Engineer: A phenylalanine near the target's N terminus, the second of an adjacent pair, offers a large aromatic ring to any partner. The target is a PspA/IM30 family protein from Paenibacillus macerans: MDFFDKLKAGVAEAGSKAKTVVEVNRLKMQNNTLQGQIDQQYQEMGKRVFEAAQGGNWPLGKEAFTQNMERILKLKAEIDGNLAQIASLSE

The starting design is an 89-residue minibinder: SSFEELLAKMEKTVANFKEILKLIDTGEDIAKKNGISEAEVKEIMEKVQDEFEEYEKEFAEINKEMNEELKKEKEEHEEEEEEEEEKNG

Folding the sequences together gives this model.
Amino acid sequence: MDFFDKLKAGVAEAGSKAKTVVEVNRLKMQNNTLQGQIDQQYQEMGKRVFEAAQGGNWPLGKEAFTQNMERILKLKAEIDGNLAQIASLSE
Amino acid sequence: SSFEELLAKMEKTVANFKEILKLIDTGEDIAKKNGISEAEVKEIMEKVQDEFEEYEKEFAEINKEMNEELKKEKEEHEEEEEEEEEKNG
Repeated sequence: MDFFDKLKAGVAEAGSKAKTVVEVNRLKMQNNTLQGQIDQQYQEMGKRVFEAAQGGNWPLGKEAFTQNMERILKLKAEIDGNLAQIASLSE
Repeated sequence: SSFEELLAKMEKTVANFKEILKLIDTGEDIAKKNGISEAEVKEIMEKVQDEFEEYEKEFAEINKEMNEELKKEKEEHEEEEEEEEEKNG
């Protein structure tokens, strides 16, 4: 194996590993964004509670929050999917 | 954000690895055309090898910085949850 083949193989291996690290970090960033969207759902639910209590419509039934809860569950599933992909890339 | 800036730097370093591969290919072509020995090839390519090692070092430092930022956010989030629980409990 000549010198150039060895050097090219080393650089190519480093590049491949670096690409994997970049993808892992991209997935981590995406999960941070998804968590922020979950927080927005909680904030909307809290505002609805405050407005209902202020307007004399308290307590609220569980059905008042069905859409928020469904959205949160979907967002959590996406986060879990990204975590599984990170684990797969880190093997 | 700082995460986006760090990720962009990591992507640039990956692109720099591709440029190093091009430099190696160019050096190989020149060496073949001029009949340069293996010892001379190693000496000529030493600077390319040094530059590659600097990019590896840079990538490792950026990755460490990214991991430290992620660790800080986790610790900050956990502190906020503990404070809210104590307040409400």

How do they meet?

Analyst: Two binder helices lie along a helical stretch of the target, from that ring, Phe4, past small residues such as Val11 and Ala18 to Asn25 and Met29. Every structure and binding outcome here is a computational prediction, not a measurement.

Engineer: The opening round makes the binder changes Leu7→Gln and Met45→Gln. Leu7 rests against the target's Val22, Arg26 and Met29, and Met45 against its Phe3 and Phe4. What's the binding verdict?

Analyst: Unfavorable: much weaker predicted binding, with no reliable placement of the binder. A polar amide may suit those aromatic rings poorly, but the changes can't be separated.

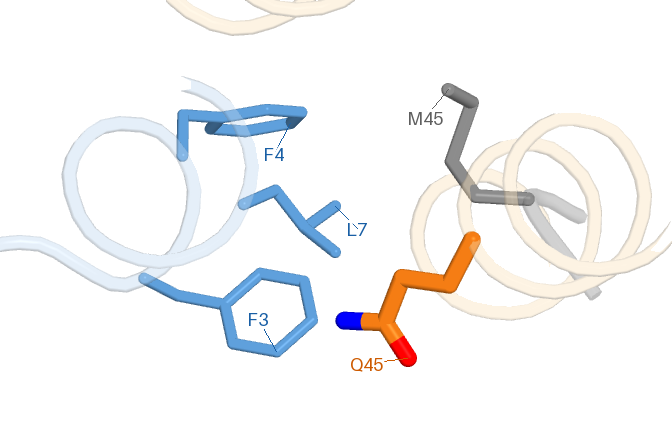
Met45→Gln beside target Phe3, Phe4 and Leu7, with the old side chain gray, the new one orange and target residues blue. Each close-up shows one of several predicted models, with close polar atoms joined by dashes; the discussion ignores those that don't recur across predictions.

Engineer: Next come Met10→Leu and Val14→Met. Met10 grazes the target's Val21, Val22 and Asn25, while Val14 contacts its Ala18 and Lys19. Should I expect binding to stay intact or change?

Analyst: Expect it to get far worse. No dependable complex emerges. Both replacements are hydrophobic, so the trouble may be shape.

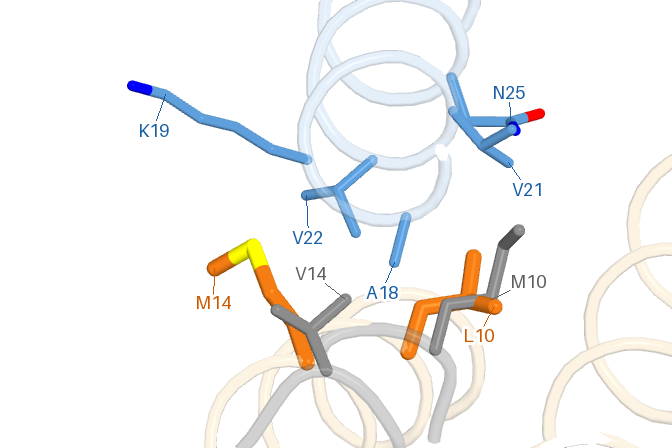
Val14→Met and Met10→Leu near target Ala18, Lys19, Val21, Val22 and Asn25.

Engineer: Take Val14→Ile, at that same spot, with Glu73→Gln, where the glutamate brushes target Asn32. Are they tolerated without loss of affinity?

Analyst: Yes, and predicted affinity even improves. Ile14 keeps valine's partners, Gln73 and binder Leu70 meet target Met29, and binder His77 hydrogen-bonds to target Asp39. Isoleucine may add bulk while preserving valine's branching, and neutral glutamine may sit better by methionine. Both enter the baseline, our best design so far.

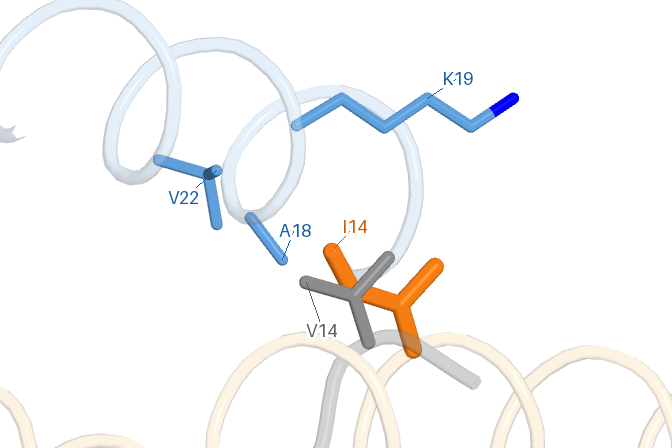
Val14→Ile beside target Ala18, Lys19 and Val22.

Engineer: Now Phe3→Tyr, Glu11→Gln, Phe17→Gln and Lys18→Glu. In order, the old residues touch target Asn25 and Met29, form a salt bridge with Arg26, cover Ala14, and sit near the like-charged Lys19. Does this strengthen or weaken the complex?

Analyst: It weakens the modelled complex severely, leaving its geometry uncertain. Losing the ring over Ala14 might outweigh any relief of charge repulsion.

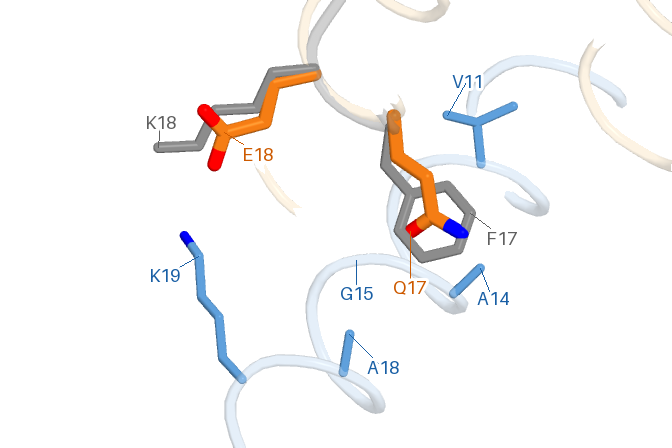
Phe17→Gln and Lys18→Glu near target Val11, Ala14, Ala18 and Lys19.

Engineer: What's the verdict on Met45→Gly with His77→Arg? Met45 lies on the target's phenylalanine pair, and His77 contacts its Gln35 and hydrogen-bonds to its Asp39.

Analyst: Unfavorable: weaker predicted binding. Arg77 keeps Gln35 and hydrogen-bonds to target Asn32, but Gly45 hardly reaches the target. Glycine removes hydrophobic cover and tends to destabilize helices, making it the likelier cause.

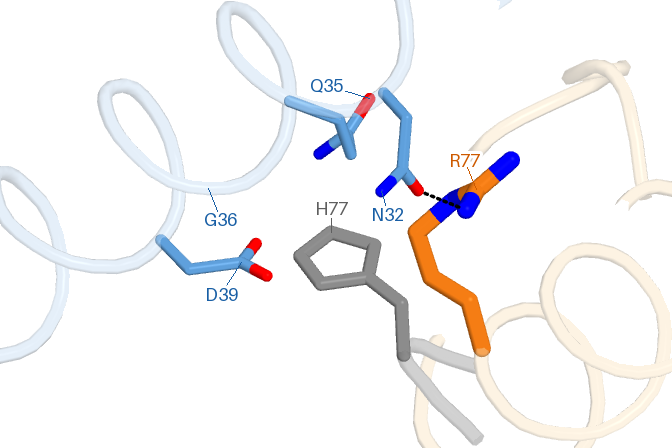
His77→Arg near target Asn32, Gln35 and Asp39.

Engineer: His77→Arg returns with Val41→Thr and Glu81→Ala. Val41 touches target Phe4, and Glu81 has no consistent partner. Should I expect a difference?

Analyst: Expect binding to stay about the same, so the baseline stands. Thr41, shaped like valine, still touches Phe4, while Arg77 forms a salt bridge with target Asp39 and Ala81 skims it. That points further toward glycine as the previous round's problem.

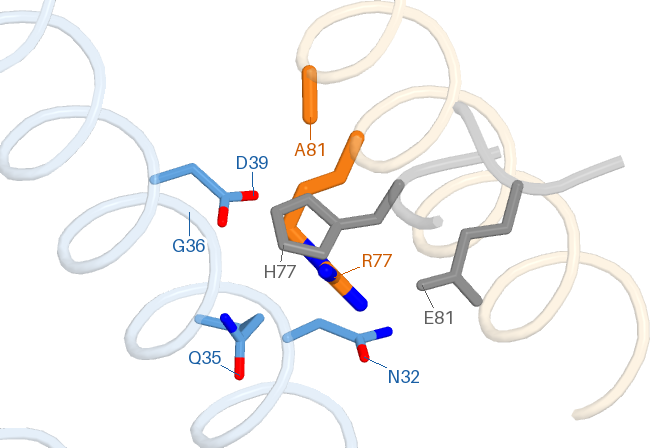
His77→Arg and Glu81→Ala near target Asn32, Gln35 and Asp39.

Engineer: Are Lys18→Gln and Lys74→Gln tolerated? Lys18 is near the target's positive Lys19, and Lys74 just reaches its Asn32.

Analyst: No, predicted affinity falls. Gln18 only brushes Lys19, Gln74 has no lasting partner, and binder Leu70 loses target Met29. Removing a like charge would ordinarily help, so the contacts don't readily explain this.

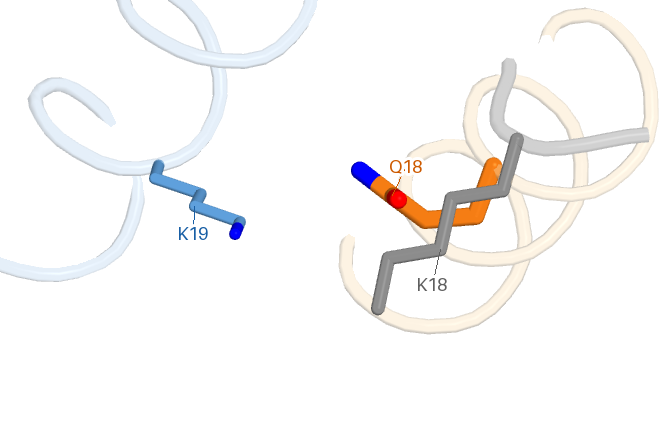
Lys18→Gln beside target Lys19.

Engineer: Consider Glu11→Gln with Leu21→Phe. Glu11 pairs with target Arg26, and Leu21 nestles against target Lys8 and Val11. Is the complex stronger or weaker?

Analyst: Far weaker in the prediction, with no trustworthy arrangement. Phenylalanine may crowd a space that fits leucine, though the lost charge could contribute.

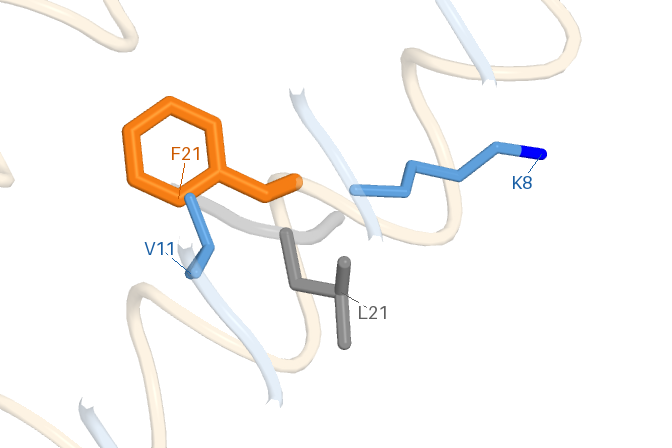
Leu21→Phe near target Lys8 and Val11.

Engineer: This round combines Glu11→Phe, Glu28→Asp, Glu38→Leu and Gln49→Asp. Glu11 has its Arg26 partner. Glu28 lies on target Phe4, near Asp5, and forms a salt bridge with Lys8. Glu38 touches target Met1 and Phe3, hydrogen-bonding to the latter's backbone, and Gln49 contacts target Leu7. The verdict?

Analyst: Unfavorable: far weaker predicted binding and no settled complex. Aspartate may be too short to serve both Phe4 and Lys8, and leucine's side chain cannot hydrogen-bond, but no single cause is isolated.

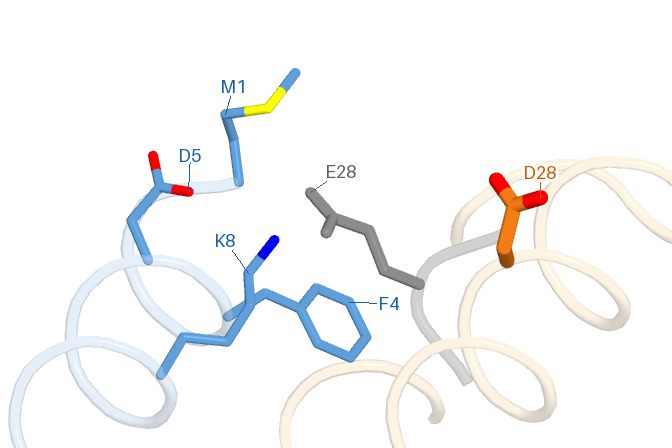
Glu28→Asp near target Met1, Phe4, Asp5 and Lys8.

Engineer: What should I expect from Phe3→Leu, Glu28→Phe, Phe59→Ile and Leu70→Ala? Binder Phe3 touches target Asn25 and Met29, Glu28 spans Phe4 and Lys8, Phe59 covers Ala18 and Val21, and Leu70 meets Asn25, Lys28 and Met29.

Analyst: Expect much worse binding, with the binder's position unresolved. Shrinking several hydrophobic side chains probably leaves gaps, and phenylalanine cannot form a salt bridge.

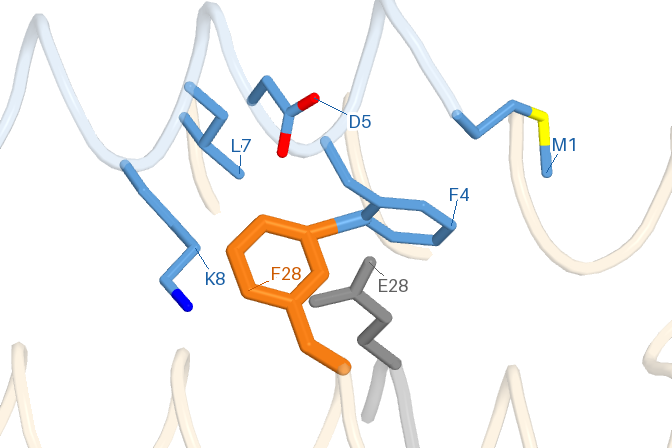
Glu28→Phe near target Phe4, Asp5, Leu7 and Lys8.

Engineer: Are Ala31→Ser, Glu38→Gln and Lys42→Asn tolerated? Ala31 touches target Phe4, Glu38 holds Met1 and the Phe3 backbone, and Lys42 leans on that same Phe3.

Analyst: No, predicted affinity drops sharply. Ser31 stays on Phe4, but Gln38 and Asn42 have no stable partners. The hold on the target's N terminus appears to loosen.

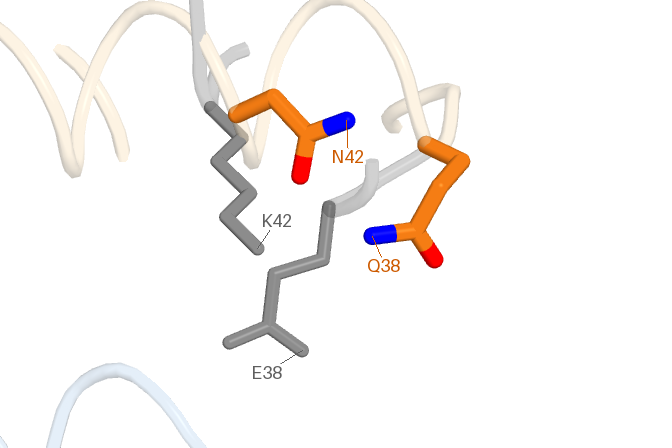
Glu38→Gln and Lys42→Asn, with no target residue close enough to be drawn.

Engineer: Now Leu7→Gln, Gly27→Ala and Met66→Gln. In the baseline, Leu7 contacts target Arg26, Gly27 grazes Phe4, and Met66 rests on Asn25. Do they strengthen or weaken the complex?

Analyst: They strengthen it in the prediction, and all join the baseline. Gln7 hydrogen-bonds to the backbone of target Val22, Gln66 hydrogen-bonds to Asn25, and Ala27 remains lightly against Phe4. Amides plausibly suit this polar patch, and alanine may steady the helix.

The gain comes despite binder Glu11 losing its salt bridge. It also makes Met45→Gln the main suspect in the opening round.

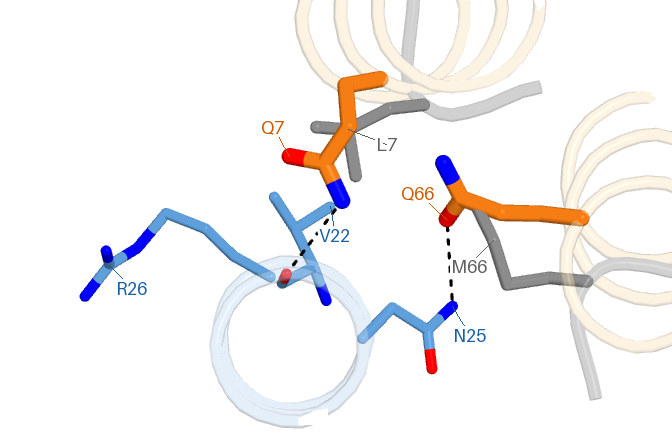
Leu7→Gln and Met66→Gln near target Val22, Asn25 and Arg26.

Engineer: What's the verdict on Phe3→Leu, Phe17→Asp, Glu56→Ser and Asn63→Gln? Binder Phe3 now contacts target Asn25, Arg26 and Met29. Phe17 covers target Ala14, which Glu56 skims, and Asn63 touches Val21 and hydrogen-bonds to Asn25.

Analyst: Unfavorable: much weaker predicted binding, without a credible placement. Aspartate would put a charge against a nonpolar surface, which is one plausible cause among several.

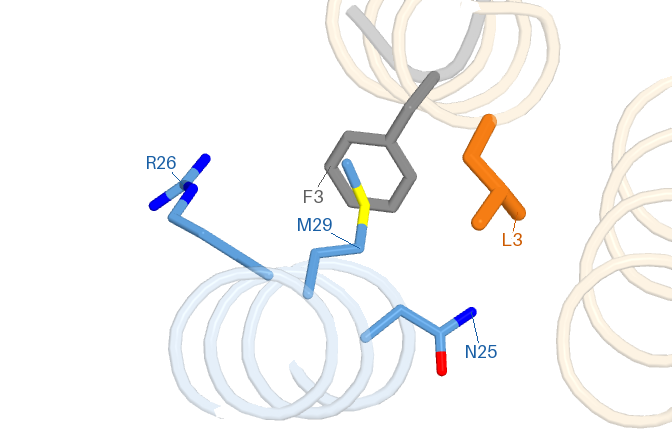
Phe3→Leu near target Asn25, Arg26 and Met29.

Engineer: Next are Gln7→Lys, Phe17→Asn, Leu21→Asp and Glu28→Val. These replace, respectively, the hydrogen bond to target Val22, the ring on Ala14, the packing against Lys8 and Val11, and the side chain spanning Phe4 and Lys8. Should I expect binding to stay intact?

Analyst: Expect it to worsen greatly. The binder finds no convincing position, perhaps because polar side chains now face the target's hydrophobic stripe.

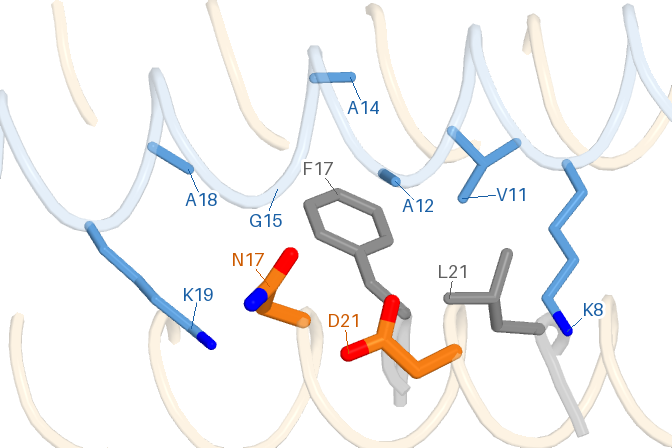
Phe17→Asn and Leu21→Asp near target Lys8, Val11, Ala14 and Ala18.

Engineer: Are Ile30→Lys, Val41→Thr, Lys74→Ile and His77→Arg tolerated? Ile30 has no regular partner, Val41 touches target Phe4, Lys74 brushes Asn32, and His77 hydrogen-bonds to Asp39.

Analyst: Yes, and predicted affinity improves, so all are carried forward. Lys30 stays off the interface, Thr41 keeps Phe4, and Ile74 settles against Asn32. Arg77 hydrogen-bonds to Asn32, contacts target Gln35 and forms a salt bridge with Asp39.

Thr41 and Arg77 brought no gain in their earlier combination, so Ile74's closer packing may matter, although nothing isolates it.

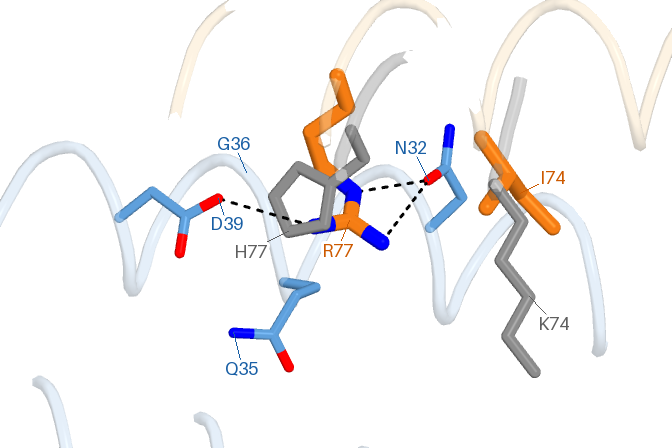
His77→Arg and Lys74→Ile near target Asn32, Gln35 and Asp39.

Engineer: Take Phe3→Met, Asn63→Asp, Arg77→Gly and Glu81→Ile. Binder Phe3 spans target Asn25, Arg26 and Met29, Asn63 hydrogen-bonds to Asn25, Arg77 has the partners just described, and Glu81 lies against the like-charged Asp39. Stronger or weaker?

Analyst: Much weaker, as modelled. Binder Met3 keeps only Met29, while Asp63, Gly77 and Ile81 lose steady contact. Binder Leu70, Gln73 and Ile74 shed contacts too, suggesting that this end of the interface comes loose.

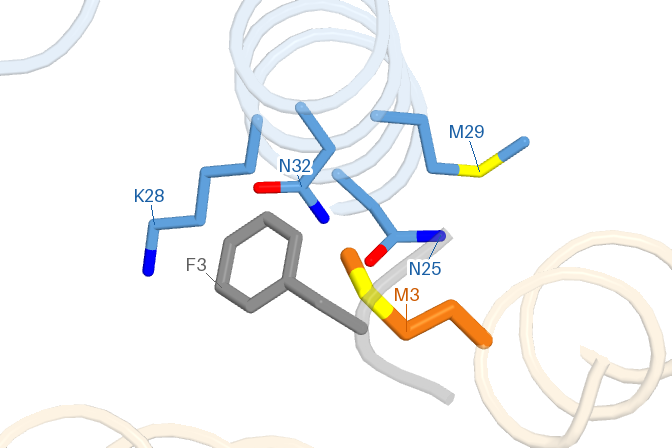
Phe3→Met near target Asn25, Lys28, Met29 and Asn32.

Engineer: And the verdict on Phe17→Ile, Glu28→Phe, Glu81→His and Glu84→Ser? Phe17 covers target Ala14, Glu28 engages Phe4 and Lys8, Glu81 adjoins Asp39, and Glu84 touches Gln43.

Analyst: Unfavorable: far weaker predicted binding, with no well-defined complex. Every round replacing Phe17 or Glu28 fares badly, which suggests both matter, though neither is ever changed alone.

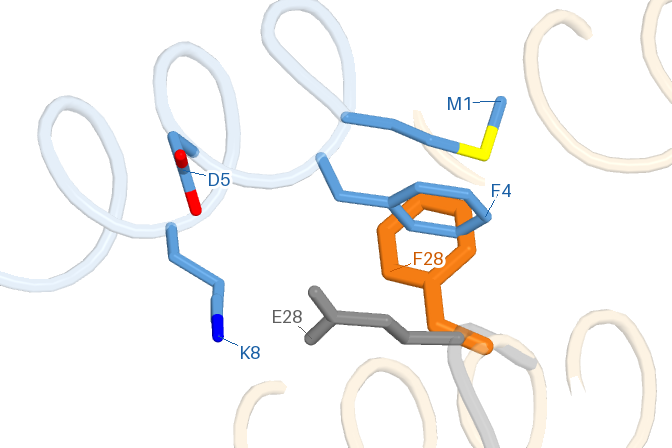
Glu28→Phe near target Met1, Phe4, Asp5 and Lys8.

Engineer: Which design is best overall?

Analyst: The one carrying Leu7→Gln, Val14→Ile, Gly27→Ala, Ile30→Lys, Val41→Thr, Met66→Gln, Glu73→Gln, Lys74→Ile and His77→Arg. Its interface is confidently modelled, and it is predicted to bind far better than the start: SSFEELQAKMEKTIANFKEILKLIDTAEDKAKKNGISEAETKEIMEKVQDEFEEYEKEFAEINKEQNEELKKQIEEREEEEEEEEEKNG

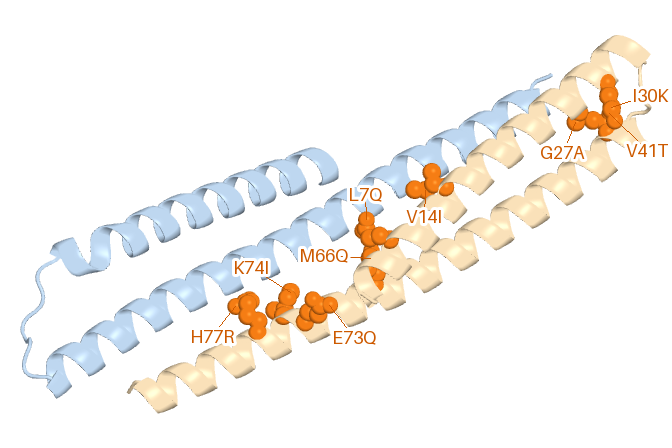
The whole final complex, with the target pale blue, the binder pale orange and side chains that differ from the start as orange spheres.

Engineer: So what does this target want from a binder?

Analyst: The predictions favor a close-fitting hydrophobic stripe. Binder Met45 covers target Phe3, Phe4 and Leu7. Binder Ile14, Phe17, Leu21, Phe52 and Phe59 cover the small residues from target Val11 to Val22, and binder Phe3 and Leu70 flank target Met29.

Around that stripe, they favor matched polar groups: binder Asp25 and Glu28 at target Lys8, and the amides Gln7, Asn63 and Gln66 at the Val22 backbone and Asn25. Farther along, binder Ile74 suits target Asn32, and Arg77 reaches Asp39.

They disfavor glycine or glutamine at binder position 45, polar residues at 17, reshaping Leu21 or Phe3, replacing Glu28, and altering Glu38 and Lys42 together. Removing the like charge at binder Lys18 brings no predicted benefit in the combinations tried. Since every round combines changes, these preferences for individual positions remain inferences.